Researcher: The target is a DUF4240 domain-containing protein from Cutaneotrichosporon: MATLTPDDFWATIASAWSQVRGGKHATSAICTKRSYLRPAAVLAINALLPDMLKALERSLRSYSKADLRAWDEYVHAAVDELNRPDVRAALDSASDDSFMFARAWIVCAGREYYACVEGMPAAFAVHYQWADDILSTAQRACRQPRQGRRSMSESRRIRHQNDEM

The starting nanobody, numbered sequentially along its chain, is: QVQLQESGGGLVQPGGSLRLSCAASGRTSGIVAVSWFRQAPGKEREFVAVASTNDDSTFYADSVQGRFTVSRDDAKNTVYLQMNSLKPEDTAVYYCAIQKRLSSGRIEWYWGQGTQVTVSS

Folding the sequences together gives this model.
């Protein structure tokens, strides 16, 4: 039986950002009341997002199969909650796919920004860049053996590290 | 598609300055951001700075804020990292990276090979 709660879901995202230098600052900055500063925060989040998603995947590899299923349900539920005409208008999304990936990006940016967009999309939503990897993170974590893992660098090896380097 | 070439690294004493360059060639349309990262031996790669190609937005890691400045010359497809007041902890291989938006809306990353910066007394 899964023990992961909604609070645990958001805490896992926050923890992944805390493992990336500059991540807490960038995710705090995007909630700014000074809207002219939001584009710089978006820029920082986009630059750090690949490393954050790798940290997230490392954390999920220690989860039980039941908790990985709960994680997947929570991430999709959060993305689906933003599937609203007012959110789509605020994001100016051209297609259903771009709209889904915009909502995934908002979830990646963390609980506070998610709540800002959910509550006041016209004030907080920004045109953004792609973040589809969060939707598949539990699936990738599930492919590793559950027992003591060797190293996150081994699971990050050629496919992830060489693509970035 | 896109090739990135860093230059300008070297050996410098603490308090000194260096300017790194990142020249882009090939299919450079669609670039939306240019970033600098660095990696010291035995450490994970860390973010240094990013600049938008669409406006004047920039963002810097706390450790370099006020000492490093990103600028660009769009006519030359070149981005610069001015590094002032250098410290031994700035010693690393510095990489430039770009984010390019494809027609699908996906973001593709391109990385340079890196240039060594060594700050030692």
């Amino acid at each position: 039986m899964a023990t992961l709660t909604p609070d645990d879901f958001w805490a896992t995202i926050a923890s992944a950002w805390s493992q990336v230098r500059g991540g807490k600052h960038a995710t705090s900055a995007i909630c700014t009341k000074r809207s002219y500063l939001r584009p710089a925060a978006v820029l920082a989040i986009n630059a750090l997002l690949p490393d954050m998603l790798k940290a997230l995947e490392r954390s999920l590899r220690s989860y039980s199969k039941a908790d990985l299923r709960a994680w997947d349900e929570y991430v999709h539920a959060a993305v689906d909650e933003l599937n609203r005409p007012d959110v789509r208008a605020a994001l100016d999304s051209a297609s259903d796919d771009s709209f889904m990936f915009a909502r995934a990006w908002i979830v990646c940016a963390g609980r506070e920004y998610y709540a800002c967009v959910e509550g006041m999309p016209a004030a907080f939503a920004v045109h953004y860049q792609w973040a589809d990897d969060i939707l598949s993170t539990a699936q990738r974590a599930c492919r590793q053996p559950r027992q003591g893992r060797r190293s996150m660098s081994e699971s990050r090896r050629i496919r992830h590290q060489n693509d970035e380097m | 598609q896109v090739q990135l070439q860093e230059s300008g690294g070297g050996l410098v004493q603490p308090g000194g300055s260096l300017r790194l360059s990142c020249a882009a060639s090939g299919r450079t349309s669609g670039i939306v951001a240019v970033s600098w990262f660095r990696q010291a031996p035995g450490k994970e790669r860390e973010f240094v700075a990013v600049a938008s190609t669409n406006d004047d937005s920039t963002f810097y890691a706390d450790s370099v804020q006020g000492r490093f400045t990103v600028s660009r010359d769009d006519a030359k497809n070149t981005v610069y990292l001015q590094m002032n007041s250098l410290k031994p902890e700035d010693t690393a291989v510095y990489y430039c990276a770009i984010q390019k938006r494809l027609s699908s809306g996906r973001i593709e990353w391109y990385w340079g090979q890196g240039t060594q910066v060594t700050v030692s007394s």

Modeller: Every structure and binding effect we discuss is a computational prediction, not a measurement.

Researcher: What verdict would you give the binder substitutions F59S, R101N and G105S together?

Modeller: Unfavourable; predicted binding goes down sharply, and the starting design remains our reference. In CDR2, F59 lies against target H25, A26, A40 and A44, while in CDR3, R101 and G105 only graze target Q129 and W130, respectively. The variant cannot be placed reliably. Losing the aromatic ring is a plausible cause, but this round does not isolate it.

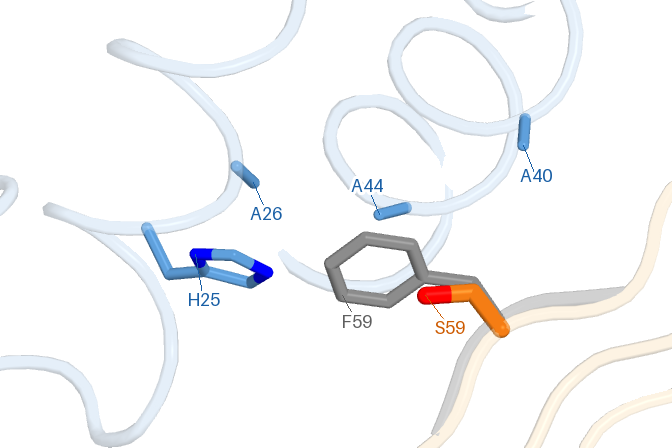
F59S laid onto the earlier pose, with the old side chain gray, the new one orange, and target H25, A26, A40 and A44 blue. Only one of the repeated predictions is pictured each time, with dashes for its possible hydrogen bonds; the discussion ignores those that don't recur across predictions.

Researcher: Can V32I be regarded as beneficial for engaging the target?

Modeller: Yes, it is predicted to be beneficial, and it becomes the reference. Neither side chain makes a steady target contact from this CDR1 position. Elsewhere, binder R101 settles against target Y128 and hydrogen-bonds to its backbone, while binder F59 leaves target H25. The extra methyl group may therefore act indirectly.

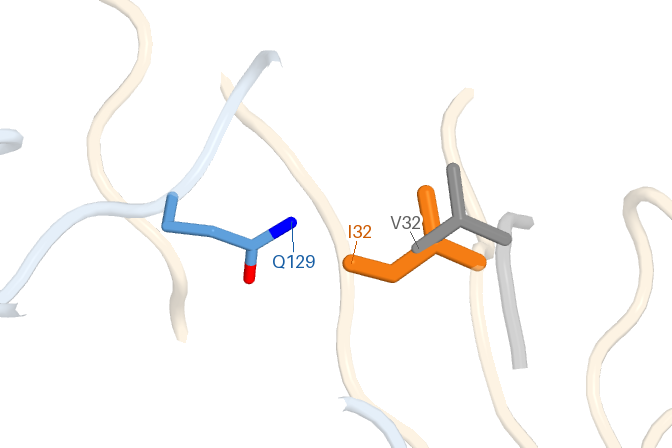
V32I with target Q129.

Researcher: Claim: the N54S variant binds better than the reference. Agree or disagree?

Modeller: Disagree; it is modelled as about equal and is not kept. Neither polar side chain engages the target consistently from this spot in CDR2.

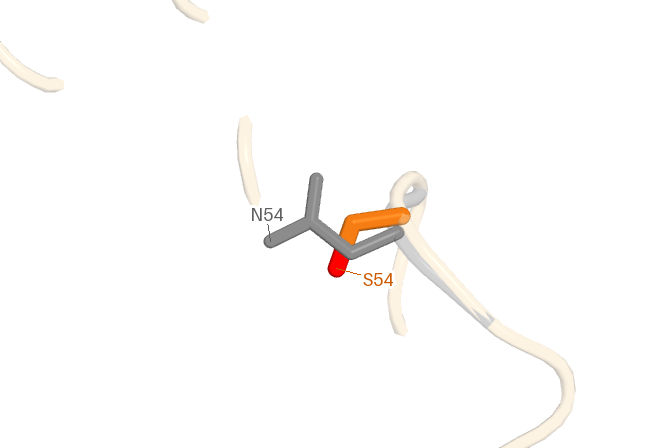
N54S, with no target residue near enough to draw.

Researcher: Statement: E108D would impair recognition of the target. True?

Modeller: Not true; predicted recognition stays steady, so the reference stands. Neither acid holds a target contact from CDR3. The pose shifts, bringing binder R45 and W111 against target M165, without evident benefit.

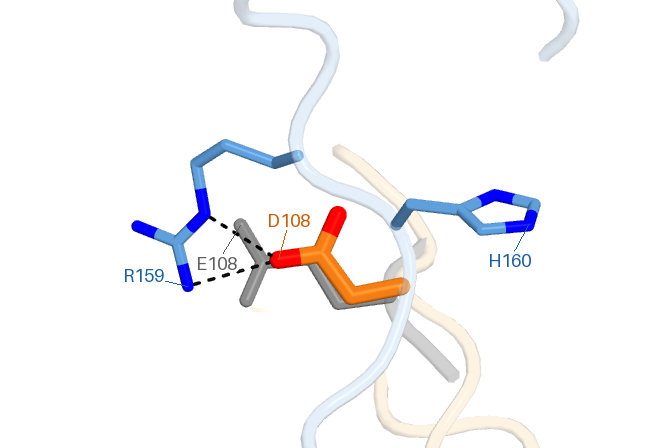
E108D with target R159 and H160.

Researcher: Is S57I favourable or unfavourable for binding?

Modeller: Unfavourable in the prediction, so serine stays. In CDR2, S57 brushes target P39, A40 and L43, and isoleucine rests more fully against them. The binder shifts, its F59 gaining contact with target H25 and A40 while its R101 stops leaning on target Y128. A branched hydrophobic group may fit locally at the expense of the overall seating.

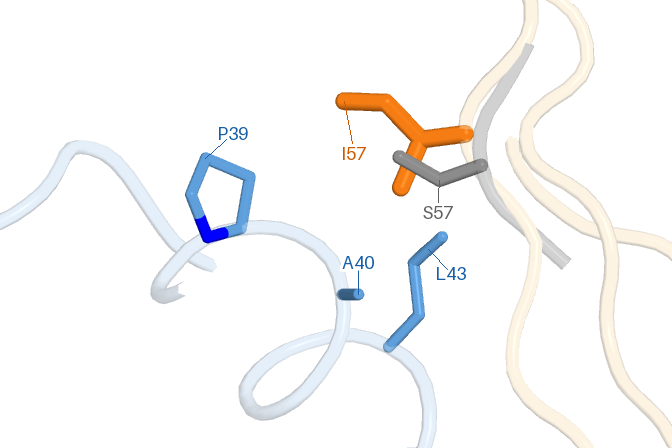
S57I with target P39, A40 and L43.

Researcher: What is your verdict on A33G?

Modeller: Favourable; computed binding goes up, and it joins V32I in the reference. Both residues only skim target L43 from CDR1, but the pose changes. Binder I32 now meets target L43 and Y128, and framework F37 meets target A47. In exchange, binder V50 leaves target A47, binder S52 eases off target L43, and binder R101 loses its hydrogen bond to the target Y128 backbone. Removing the methyl may give the loop room or flexibility to bring I32 in.

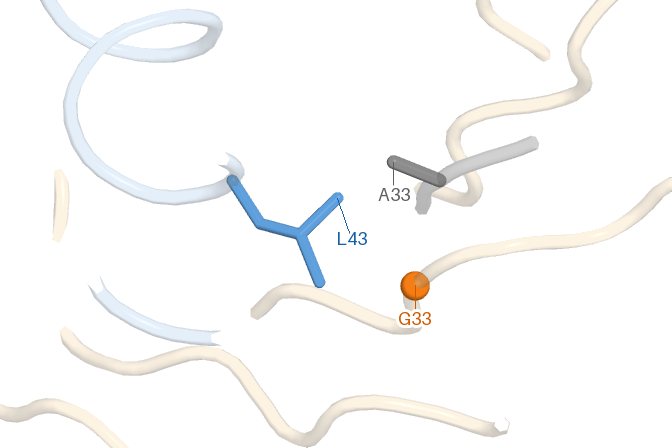
A33G with target L43.

Researcher: On this reference, can E108D be regarded as beneficial?

Modeller: No, it is predicted to be inconsequential again, and glutamate stays. Shortening an acid with no lasting target contact creates no new one.

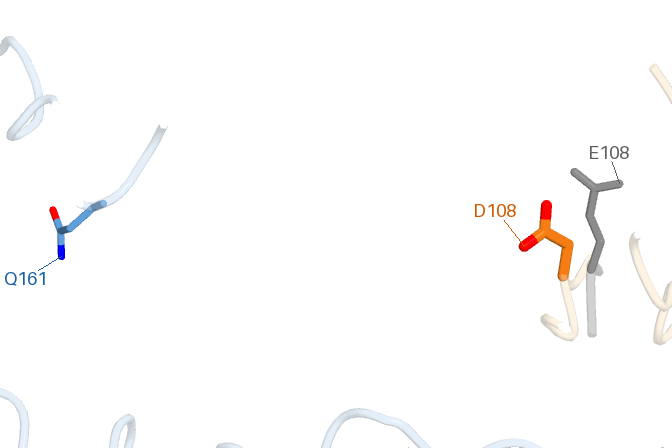
E108D with target Q161.

Researcher: Claim: combining G33L, F59T and I107G makes a better binder. Do you agree?

Modeller: I disagree; it is predicted to bind far worse, has no dependable pose, and is dropped. In the reference, F59 spreads across target H25, A26, A29, A40, A41 and A44, an alanine-rich helical surface that threonine is probably too small to cover. Binder G33 lightly touches target L43, as I107 in CDR3 does target Y128. Leucine could crowd CDR1 and glycine could loosen CDR3, but the effects cannot be separated here.

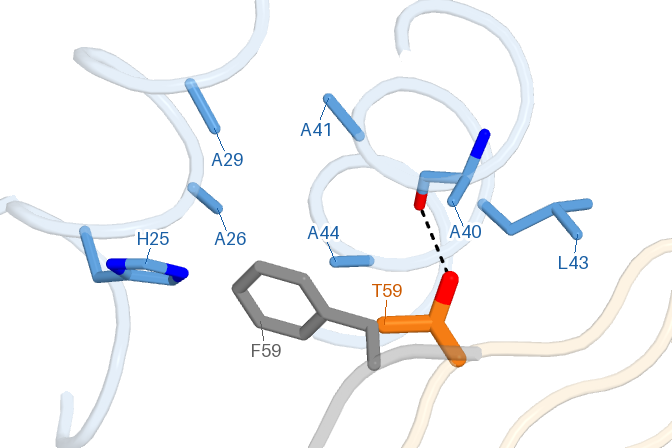
F59T with target H25, A26, A29, A40, A41, L43 and A44.

Researcher: Is it true that S57D would impair recognition?

Modeller: Not true; modelled recognition holds steady, and the reference is unchanged. Aspartate keeps serine's hydrogen bond to the target A40 backbone, nestles against target P39 and A40, and forms a salt bridge with target R38. The backbone of binder T58 also hydrogen-bonds to that arginine. The cost of stripping water from the charges may offset these gains.

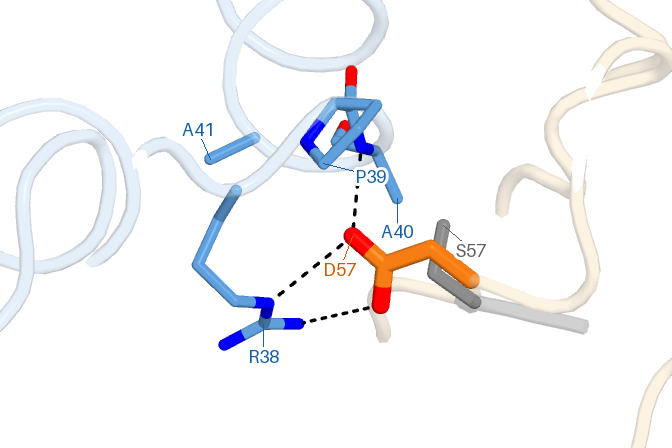
S57D with target R38, P39, A40 and A41.

Researcher: State whether I32T is favourable or unfavourable for binding.

Modeller: Unfavourable, as computed, so isoleucine stays. Binder I32 sits against target L43 and Y128, whereas threonine hardly reaches the leucine. Binder R101 also loses a hydrogen bond to the target H127 backbone. The smaller, polar side chain seems a poorer match for this hydrophobic patch.

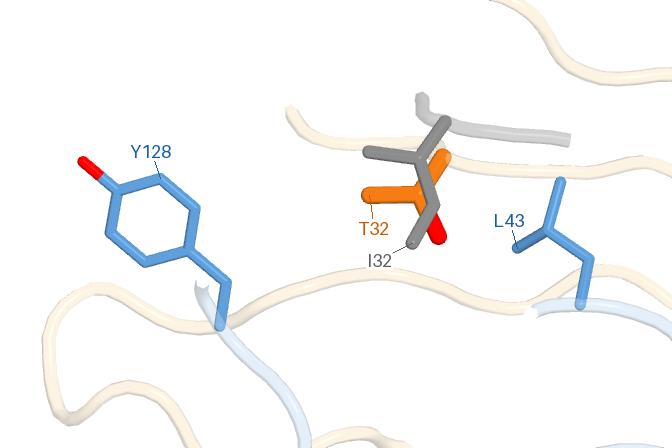
I32T with target L43 and Y128.

Researcher: What verdict would you give E108T?

Modeller: Neutral; predicted binding is flat, and it is not carried forward. Threonine, like glutamate, finds no steady partner on the target, suggesting that the charge here matters little.

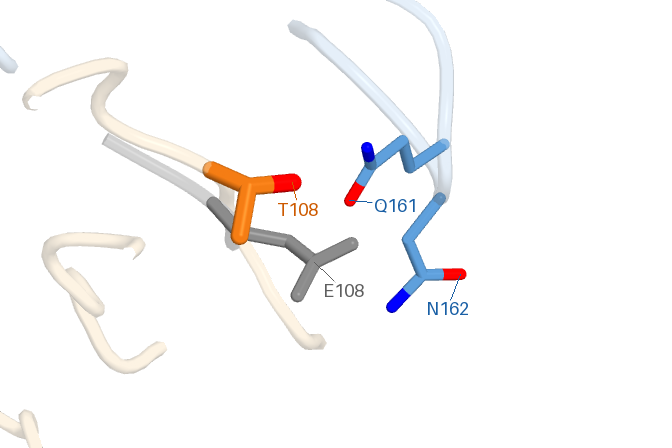
E108T with target Q161 and N162.

Researcher: Can S52A, N54S and D55G together be regarded as beneficial?

Modeller: Yes, the set is predicted to benefit binding, and all of it enters the reference. Within CDR2, S52 only grazes target P39 and L43, whereas alanine rests against the nonpolar proline ring. Binder S54 turns asparagine's faint contact with target Y128 into a hydrogen bond, and G55 gives up aspartate's slight touch on target P39. Smaller residues may let the loop fit more closely. No single substitution earns the credit, and N54S alone is neutral on an earlier reference.

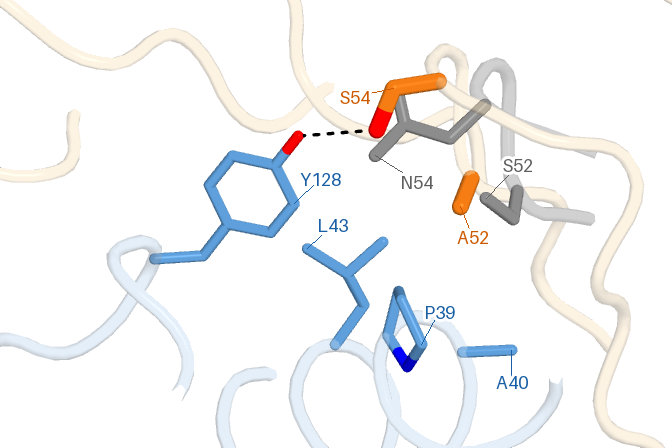
S52A and N54S with target P39, A40, L43 and Y128.

Researcher: Claim: the variant with I32Y, A52D and S57I binds better than the reference. Agree or disagree?

Modeller: Disagree; it is expected to bind far worse and is set aside. Tyrosine trades isoleucine's close fit on target L43 and Y128 for glancing contacts with L43, N46 and Q129. Binder residue 52 moves from target P39 to L43, putting a charge beside a hydrophobic side chain. Binder I57 covers target P39, A40 and L43 but loses serine's contact with L37 and hydrogen bond to the A40 backbone.

In the shifted pose, binder V50 leaves target A40 and A44, and binder S54 loses its bond to target Y128. Binder Q99 gains a hydrogen bond to the target N46 backbone and binder W109 reaches target P50, apparently without compensating. Any of the substitutions could contribute.

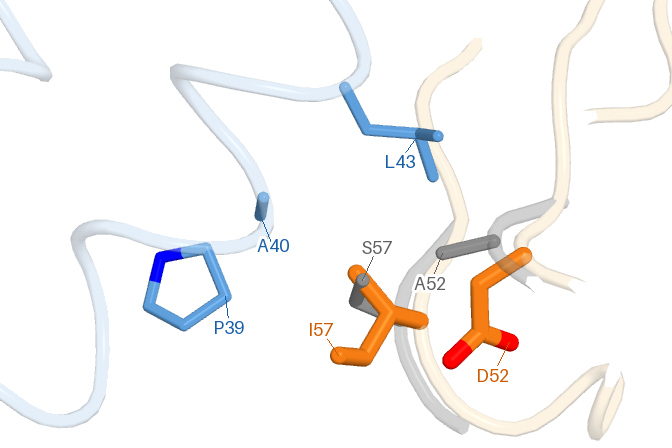
S57I and A52D with target P39, A40 and L43, the old binder laid onto the new pose.

Researcher: Statement: G33M would impair recognition. True?

Modeller: True; predicted recognition is severely impaired, so glycine stays. Binder G33 just brushes target L43, and methionine leaves no trustworthy bound arrangement. Since glycine also outperforms alanine, and the leucine-containing variant fares badly, I infer that there is little room here.

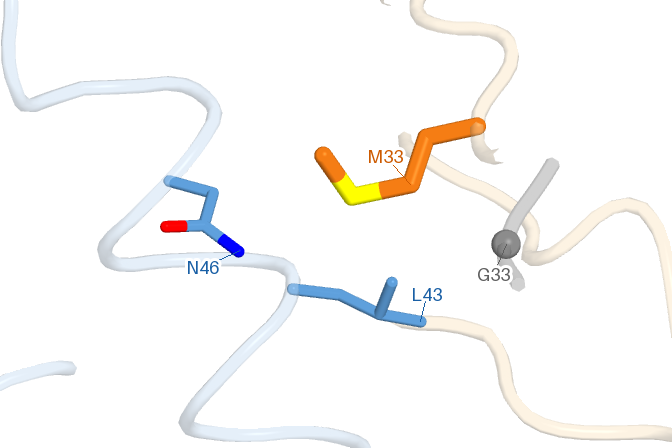
G33M with target L43 and N46.

Researcher: Is Q99I favourable or unfavourable for binding?

Modeller: Strongly unfavourable in the prediction, so glutamine stays. From CDR3, Q99 lies against target L43 and hydrogen-bonds to its backbone and to target N46. Isoleucine's side chain cannot form those bonds, which may be why the variant has no reliable placement.

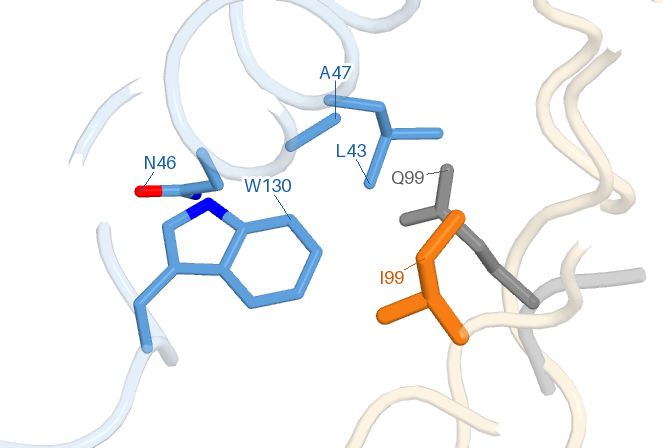
Q99I with target L43, N46, A47 and W130.

Researcher: Which design comes out best overall?

Modeller: The one carrying V32I, A33G, S52A, N54S and D55G. It is predicted to bind far better than the start, with a confidently modelled interface.

Its sequence is: QVQLQESGGGLVQPGGSLRLSCAASGRTSGIIGVSWFRQAPGKEREFVAVAATSGDSTFYADSVQGRFTVSRDDAKNTVYLQMNSLKPEDTAVYYCAIQKRLSSGRIEWYWGQGTQVTVSS

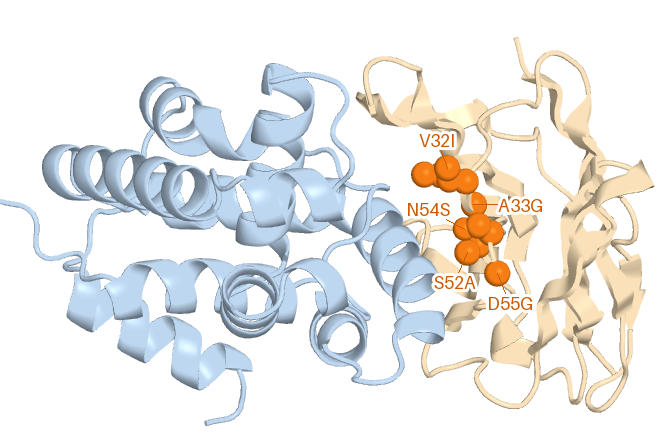
The final complex, with the target pale blue, the binder pale orange, and side chains that differ from the start as orange spheres.

Researcher: What does this target want from a binder?

Modeller: The predictions favour hydrophobic cover for its helices. On the binder, that means aromatic F59 over the alanine-rich patch and I32 against target L43 and Y128, supported by F37, F47, V50 and W109 along the target stretch from A40 to L48. They also favour small residues nearby: G33 and, as a set, A52, S54 and G55.

Polar contacts complete the fit, notably the amide of binder Q99 at target L43 and N46, and binder S57 at the target A40 backbone, where aspartate serves about as well. Binder D62 and R101 hydrogen-bond to target H25 and the H127 backbone, and binder E46 and R106 form salt bridges with target R21 and D132, though no round isolates these.

The predictions argue against bulk at binder position 33, threonine at 32, and isoleucine at 57 or 99. Shrinking F59, or introducing Y32 or D52, also looks risky, on evidence from combined substitutions only. The changes tried at 108 make little difference.